Designing a minibinder against a Cetobacterium DUF1934 protein

The target was a DUF1934 domain-containing protein from Cetobacterium, or possibly a single domain of it. Its binding site combined β-strands bearing hydrophobic and charged side chains with loops rich in tyrosine and phenylalanine.

Target sequence: MAKIIINSTDSFGENISQKMIAKKVIENDVTIFTYDNKYGKGEIRISPYSTEILKFGEIQSKLLIKPEVKTNFIYKTSYFNKNFTVLCKKYVYSENKLTIAYVIYDNNIEINQLEIEIIEVQ

Starting 64-residue minibinder: MELPPGVRVEIEKDAEGLYLQVYVWDPDEGEYLPVNVIFLPSDRLPEEEILAYIKEAVDAYRAR

Modelled complex:
């Protein structure tokens, strides 16, 4: 088990920090953190080249972040599916810390930007 | 934000984004029932677009 901290800064300057206990698995050069929250299970898959943030349970979603290419945020329910475009603005990978910043678009309209820092506590 | 009649939404924000728990009044049960959770990896609540997503969830639930 690993302790991780997720810090986020939004476009309004609001900062949120959350600590969690995650199961850590390493497959090839991908680090996988699996955790539980109020709405189900979450999973963060981190590599030097990309990050996937997945949610399972009541929420079924996948956020893919890659530097230099456009990617997708996919949200699925039994009733409807949504697919948003994701643009990575920052991807800083190190041994115990990942910093990402991204913008999400719906039909060319910017609906979100967020900077997230994921820290594994030693 | 003005919700359709018989609809409630609870909003929670964490470091990963926004969670919207949507409830719909069920007259047979005499209570609001949870119908969907909407997650946006988002720092903002664009009312017009969020309302559209809420209406989609409510309409899909009611069509069951």
């Amino acid at each position: 088990m690993a302790k991780i901290i997720i810090n986020s800064t939004d476009s309004f300057g609001e900062n949120i920090s959350q600590k969690m206990i995650a199961k850590k698995v390493i497959e090839n050069d991908v680090t996988i953190f699996t955790y539980d929250n109020k709405y189900g299970k979450g999973e963060i898959r981190i590599s030097p080249y990309s990050t996937e943030i997945l949610k399972f349970g009541e929420i079924q979603s996948k956020l893919l972040i890659k530097p230099e290419v456009k990617t997708n945020f996919i949200y699925k329910t039994s009733y409807f599916n949504k697919n948003f475009t994701v643009l990575c603005k920052k991807y800083v990978y190190s041994e115990n810390k990942l910093t990402i910043a991204y913008v999400i678009y719906d039909n060319n309209i910017e609906i979100n930007q967020l900077e997230i820092e994921i820290i594994e506590v030693q | 934000m003005e919700l359709p009649p018989g609809v409630r939404v609870e909003i929670e924000k964490d470091a990963e984004g926004l969670y919207l728990q949507v409830y719909v009044w069920d007259p047979d049960e005499g209570e609001y029932l949870p119908v969907n959770v909407i997650f946006l990896p988002s720092d903002r609540l664009p009312e017009e677009e969020i309302l559209a997503y809420i209406k989609e969830a409510v309409d899909a639930y009611r069509a069951r």

The binder initially laid Val37 and Phe39 of its third strand against target Ile59, while its helix covered target Tyr79, Phe80 and Phe84. Binder Glu12 and Glu16 formed salt bridges with target Lys38 and Lys55, respectively. Every structure and binding effect described here was computed, not measured. Each mutant was built from, and compared with, the best design so far, called the parent.

The first mutant, Asn36Leu, increased predicted affinity. The asparagine, on the third strand, had only grazed target Tyr75, Thr77 and Phe80, whereas leucine settled against Thr77, Tyr79 and Phe80. A nonpolar side chain probably suited this aromatic loop better than an amide, which is costly to take out of water. The mutant became the parent.

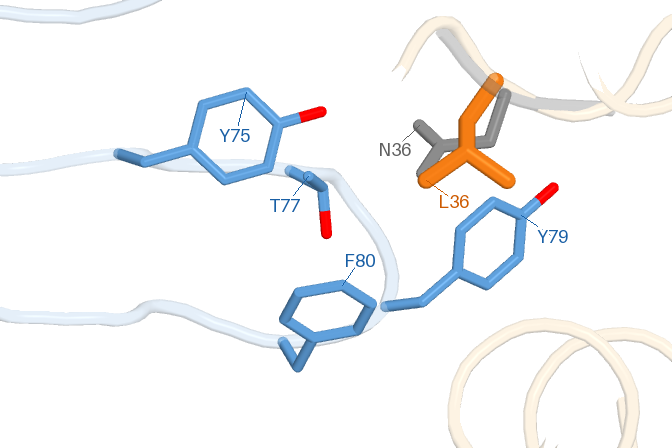
Asn36Leu is shown with the old side chain in gray, the new one in orange, and target Tyr75, Thr77, Tyr79 and Phe80 in blue. Each close-up shows one of several predicted models, with close polar atoms joined by dashes; only those that persist from model to model count as bonds in the text.

With Ala15Lys/Glu49Val/Arg64Lys, predicted affinity decreased sharply, and no reliable bound structure emerged. In the parent, Ala15 had nestled against target Ile6 and Ile16, its backbone hydrogen bonded to Ser8 and Gln18. A long, charged lysine may not have fitted there, although the mutant also replaced Glu49, which had rested on target Ile111.

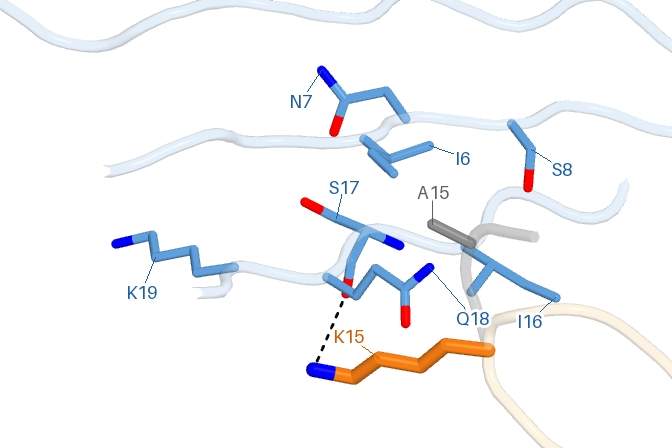
Ala15Lys is shown with target Ile6, Ser8, Ile16 and Gln18.

Gln21Asp/Val37Leu/Ile38Met/Asp43Phe made the modelled interface deteriorate severely, leaving the binder's placement uncertain. Val37 and Ile38 had both made backbone hydrogen bonds to target Tyr75, and Asp43 had bonded to target Ser11. Reshaping the strand could have disturbed that arrangement, and the new aspartate at 21 might have been repelled by nearby target Glu58.

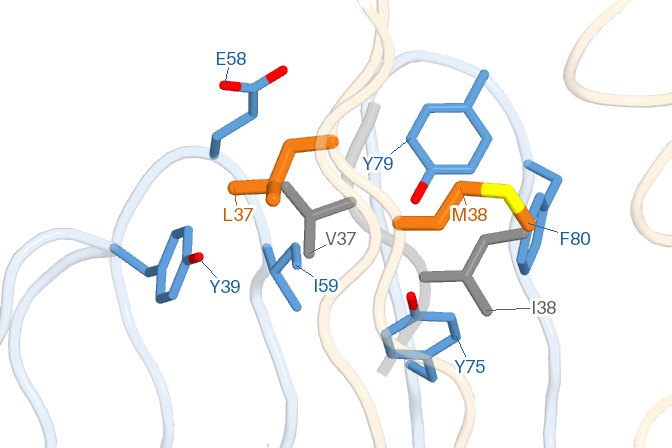
Val37Leu and Ile38Met appear beside target Tyr39, Glu58, Ile59, Tyr75 and Phe80.

Next came Ala15Gln/Ile38Trp/Arg44Gln, with a large decrease in predicted affinity. The complex could not be modelled with confidence, so there were no new contacts to inspect. All the replaced residues had held their backbones close enough to hydrogen bond with the target, which suggested little room for extra bulk at 15 or 38.

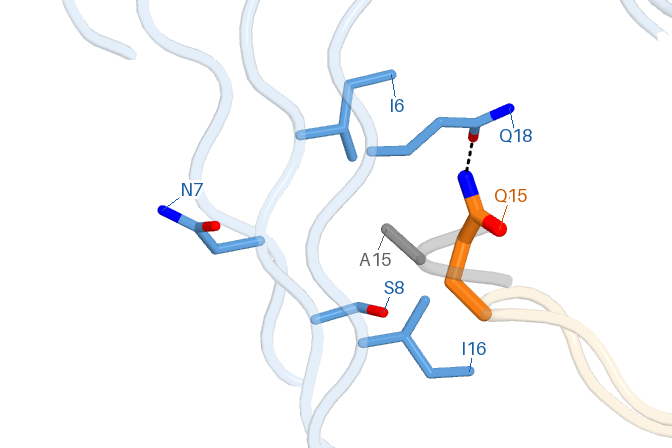
Ala15Gln is drawn with target Ile6, Asn7, Ser8, Ile16 and Gln18.

For Leu36Val/Asp43Pro/Glu49Arg, the modelled interface improved. Pro43 gave up the aspartate's contacts with target Asp10 and Ser11 to lie against Phe12 and Glu14. Arg49 formed a salt bridge with target Asp106, and the smaller Val36 kept hold of target Tyr79. Removing binder acids from beside target acids was a plausible reason for the gain, though no edit was isolated. This mutant became the parent.

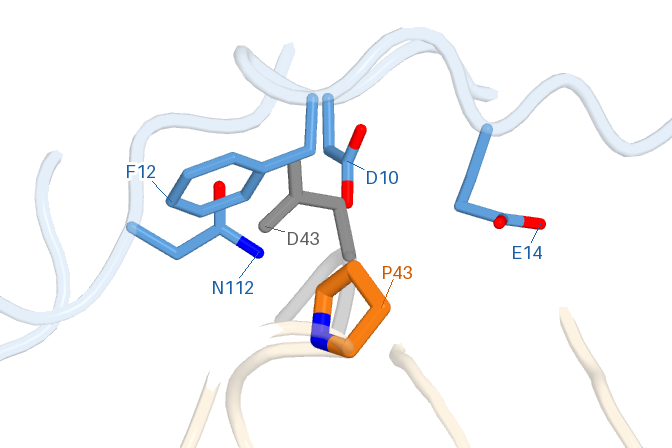
Asp43Pro is shown near target Asp10, Phe12, Glu14 and Asn112, with the old binder laid onto the new pose.

Lys13Arg/Leu45Pro/Arg49His decreased predicted affinity. Arg13 did not reproduce the lysine's salt bridge with target Glu14, and His49 leaned on target Ile111 instead of pairing with Asp106. Histidine is mostly uncharged at neutral pH, so it was probably a poor substitute beside that acid. Position 45 made only glancing contact either way.

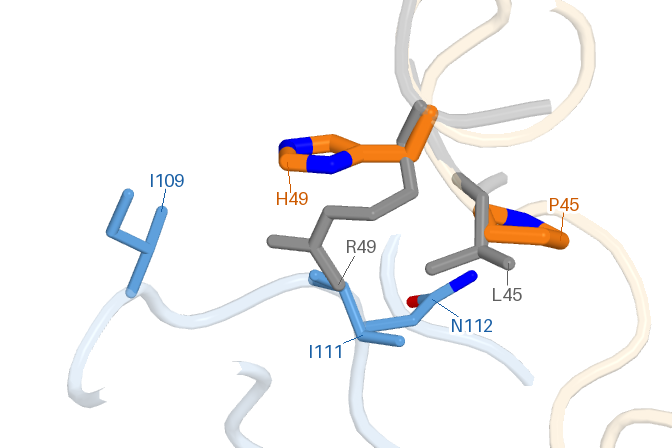
Arg49His and Leu45Pro appear with target Ile109, Ile111 and Asn112, with the old binder superimposed on the new pose.

In Tyr19Phe/Val35Lys/Ala57Gly, the modelled interface deteriorated. Phe19 still met target Ile59, but it lacked tyrosine's hydroxyl and lost the hydrogen bond to Lys55. Gly57 hardly reached target Tyr79, which the alanine had rested against, and glycine also tends to destabilize helices. Either loss could have mattered, while position 35 stayed at the fringe.

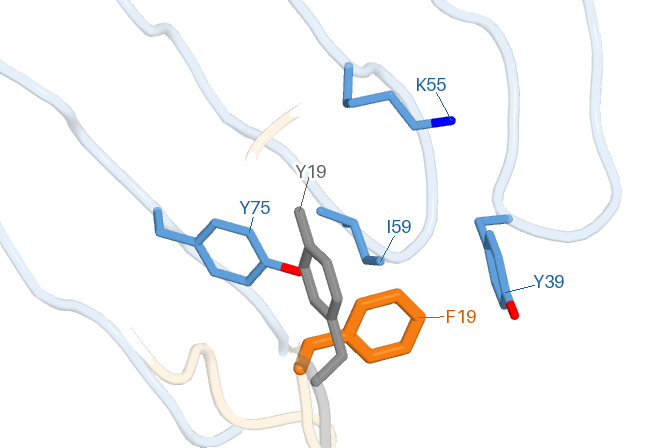
Tyr19Phe is shown among target Tyr39, Lys55, Ile59 and Tyr75.

The single edit Leu20Ile lowered predicted affinity. Neither side chain had a stable contact with the target, so direct contacts did not explain the result. Elsewhere, binder Asp14 traded its salt bridge with target Lys55 for contact with Gln18, perhaps reflecting a small shift in how the binder sat.

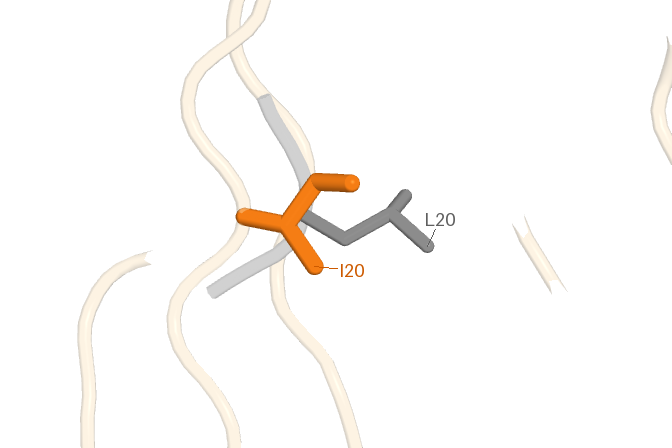
Leu20Ile is shown with no target residue close enough to be drawn.

Glu12Val/Val36Pro/Pro41Ile brought a steep decrease in predicted affinity, with no trustworthy docked model. Valine could not replace the salt bridge from Glu12 to target Lys38, and proline, lacking a backbone NH, may have distorted the strand at 36. The mutant also gave up Pro41, which had been tucked against target Phe84, Ile104 and Ile111.

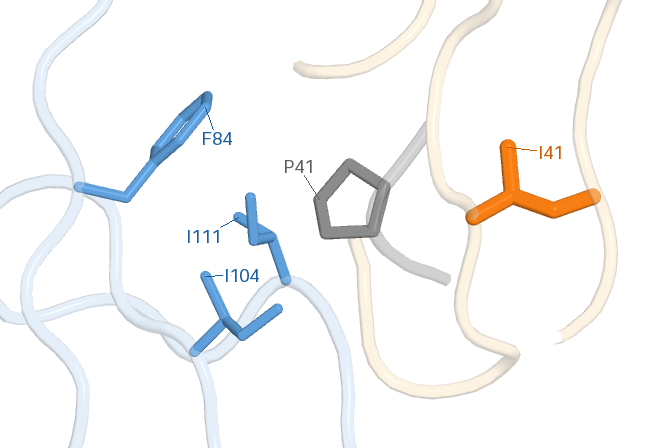
Pro41Ile is drawn beside target Phe84, Ile104 and Ile111.

With Lys13Tyr alone, the modelled interface deteriorated. Tyrosine preserved the contact with target Ile16 but replaced the salt bridge to Glu14 with a hydrogen bond. In this parent, the ring apparently did not make up for the lost charge pair, although contacts also shifted elsewhere.

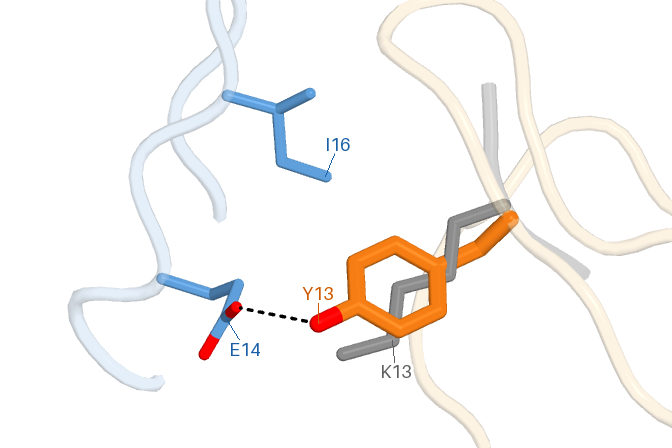
Lys13Tyr appears with target Glu14 and Ile16.

Lys13Arg/Leu20Ile/Arg44Tyr/Pro46Lys increased predicted affinity and became the parent. Arg44 had lain against target Phe12, whereas Tyr44 covered Glu14 and Ile16 and made a backbone hydrogen bond to Asn112. Lys46 took over Phe12, where the proline had made no lasting contact. Arg13 only brushed target Ile16, and Ile20 stayed out of the interface. Since both had appeared in poorer mutants, the loop edits at 44 and 46 were the likelier source of the gain, but all four were carried forward.

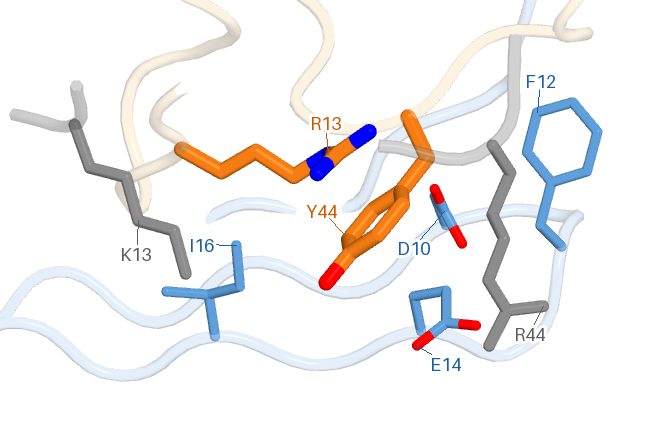
Arg44Tyr and Lys13Arg are shown with target Asp10, Phe12, Glu14 and Ile16, with the old binder overlaid on the new pose.

After Leu40Trp, predicted affinity decreased. Leucine had sat against target Phe80 and Phe84. Tryptophan kept Phe84, reached Phe73, Ile104 and Ile111, and hydrogen bonded to Asn112, but both it and binder Ile38 lost touch with Phe80. The large ring may have won its new contacts by unsettling the rest of the strand.

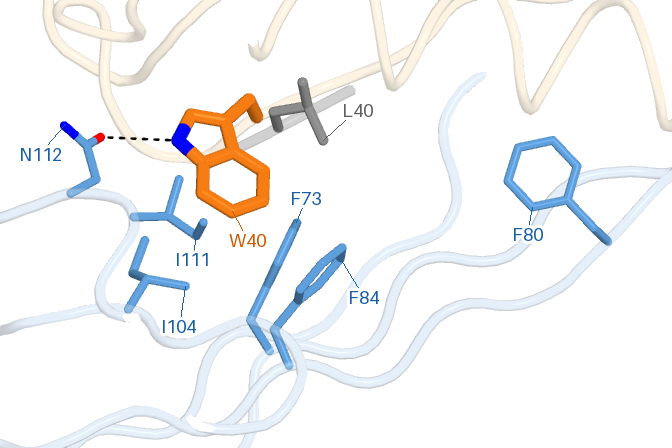
Leu40Trp is drawn among target Phe73, Phe80, Phe84, Ile104, Ile111 and Asn112.

The mutant Glu12Trp/Asp14Tyr/Tyr19Trp/Val36Gln showed a marked deterioration of the modelled interface. The tryptophans still touched target Lys38 and Lys55, but the salt bridge from position 12 and the hydrogen bond from 19 were gone. Gln36 hydrogen bonded to target Thr77 and moved from Tyr79 to Phe80, while Tyr14 stayed on target Gln18. Aromatic bulk seemed a poor replacement for the lysines' polar partners, and an amide at 36 may again have suited the aromatic loop badly.

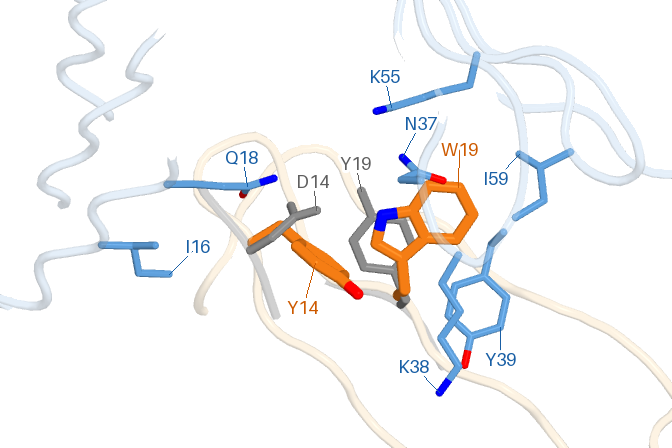
Tyr19Trp and Asp14Tyr appear with target Gln18, Lys38, Tyr39, Lys55 and Ile59.

For Val37Leu/Ile38Met/Tyr44Lys/Ile50Thr, predicted affinity decreased greatly. The contacts explained little of this: positions 37 and 38 kept their partners, and Lys44 exchanged target Ile16 for Phe12. Replacing the β-branched valine and isoleucine may have weakened the strand, consistent with the earlier mutant carrying the same pair. Thr50, away from the target, might also have loosened the binder's own fold.

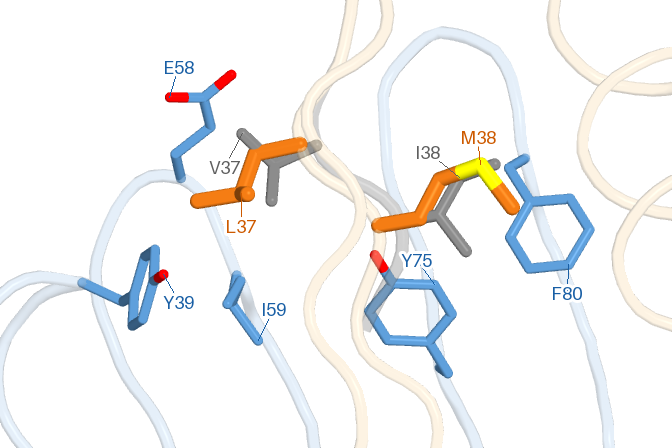
Val37Leu and Ile38Met are shown against target Tyr39, Glu58, Ile59, Tyr75 and Phe80.

Pro5Glu/Ser42Ala/Pro43Leu/Tyr44Gly caused the modelled interface to deteriorate. Ala42 lost the serine's hydrogen bond to target Asn112. Leu43 left target Ile16 and spread over a patch including Ser8, Asp10 and Leu114, while Gly44 offered only backbone hydrogen bonds. Glu5 stayed clear of the target. Without its rigid proline and its aromatic ring, the loop may have been too flexible to profit from the new contacts.

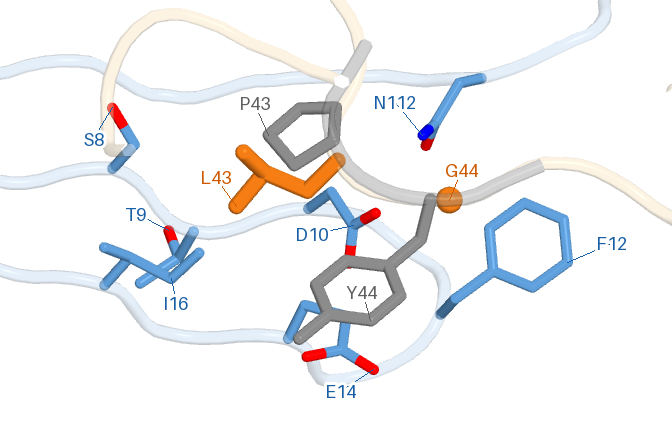
Pro43Leu and Tyr44Gly are drawn with target Ser8, Asp10, Phe12, Glu14, Ile16 and Asn112.

With Glu16Gln/Tyr19Ile/Arg49Tyr/Tyr61Val, predicted affinity went down. Gln16 hydrogen bonded to target Lys55 where glutamate had made a salt bridge, and Ile19 could not bond to that lysine as tyrosine had. Tyr49 kept target Ile111 but lost the pairing with Asp106, and Val61 remained on target Tyr79. Much of the nonpolar contact at these positions survived, pointing to the lost polar interactions as a likely cause.

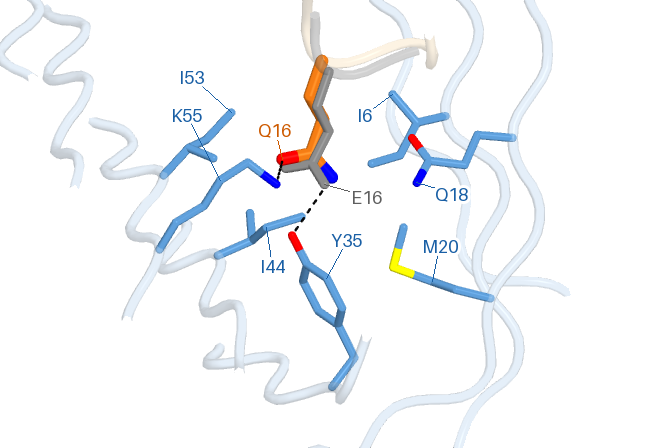
Glu16Gln appears among target Ile6, Gln18, Tyr35 and Lys55.

Under Val37Thr/Ser42Ala/Lys55Arg, the modelled interface deteriorated substantially. Thr37 kept valine's contacts with target Tyr39, Glu58 and Ile59 and added a hydrogen bond to Glu58. Ala42 again lost the bond to target Asn112, and the binder's own residue 55 remained outside the interface. Burying a hydroxyl beside Ile59 may have been costly, but the contacts did not account for so large a drop.

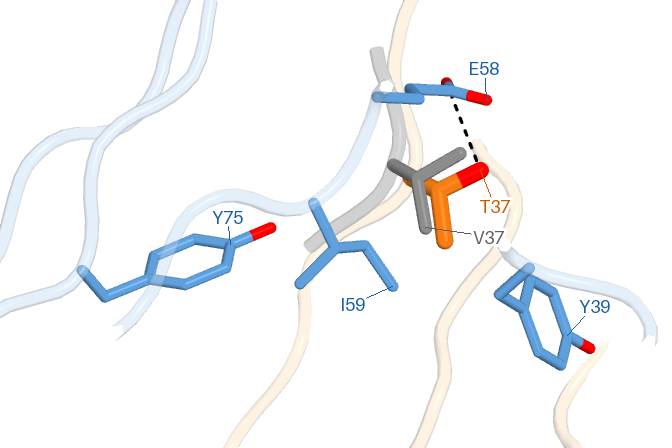
Val37Thr is shown with target Tyr39, Glu58, Ile59 and Tyr75.

The best design overall was therefore the parent carrying Lys13Arg/Leu20Ile/Asn36Val/Asp43Pro/Arg44Tyr/Pro46Lys/Glu49Arg relative to the start. Its predicted affinity was far higher than the starting binder's, and its interface was modelled with confidence.

Final sequence: MELPPGVRVEIERDAEGLYIQVYVWDPDEGEYLPVVVIFLPSPYLKEERILAYIKEAVDAYRAR

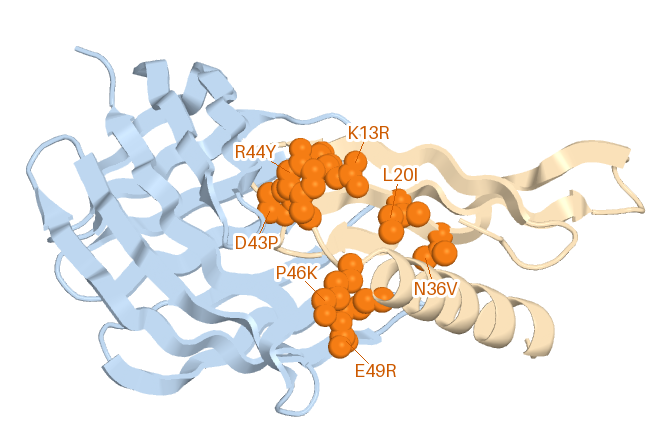
The whole final complex is shown with the target in pale blue, the binder in pale orange, and side chains that differ from the start as orange spheres.

The predictions favored a binder centred on a hydrophobic strand at positions 36 to 40. That meant valine or leucine at 36 beside target Tyr79, Val37 and Phe39 over target Ile59, and Ile38 and Leu40 against target Phe80, with the helix covering the same aromatic loop. In the binder's following loop, they favored Pro41, a hydrogen-bonding Ser42, Pro43, Tyr44 and Lys46. Around this core, they preferred matched polar partners: binder Glu12 for target Lys38, Glu16 and Tyr19 for target Lys55, and Arg49 for target Asp106.

Most of these preferences were inferred from combined edits, as were most of the things to avoid. The predictions went against long side chains at binder position 15, tryptophan at 40, amides or proline at 36, replacement of Val37 and Ile38, and acids facing target Asp10 or Asp106. Overall, they favored a close nonpolar fit with the surrounding charges paired over added bulk.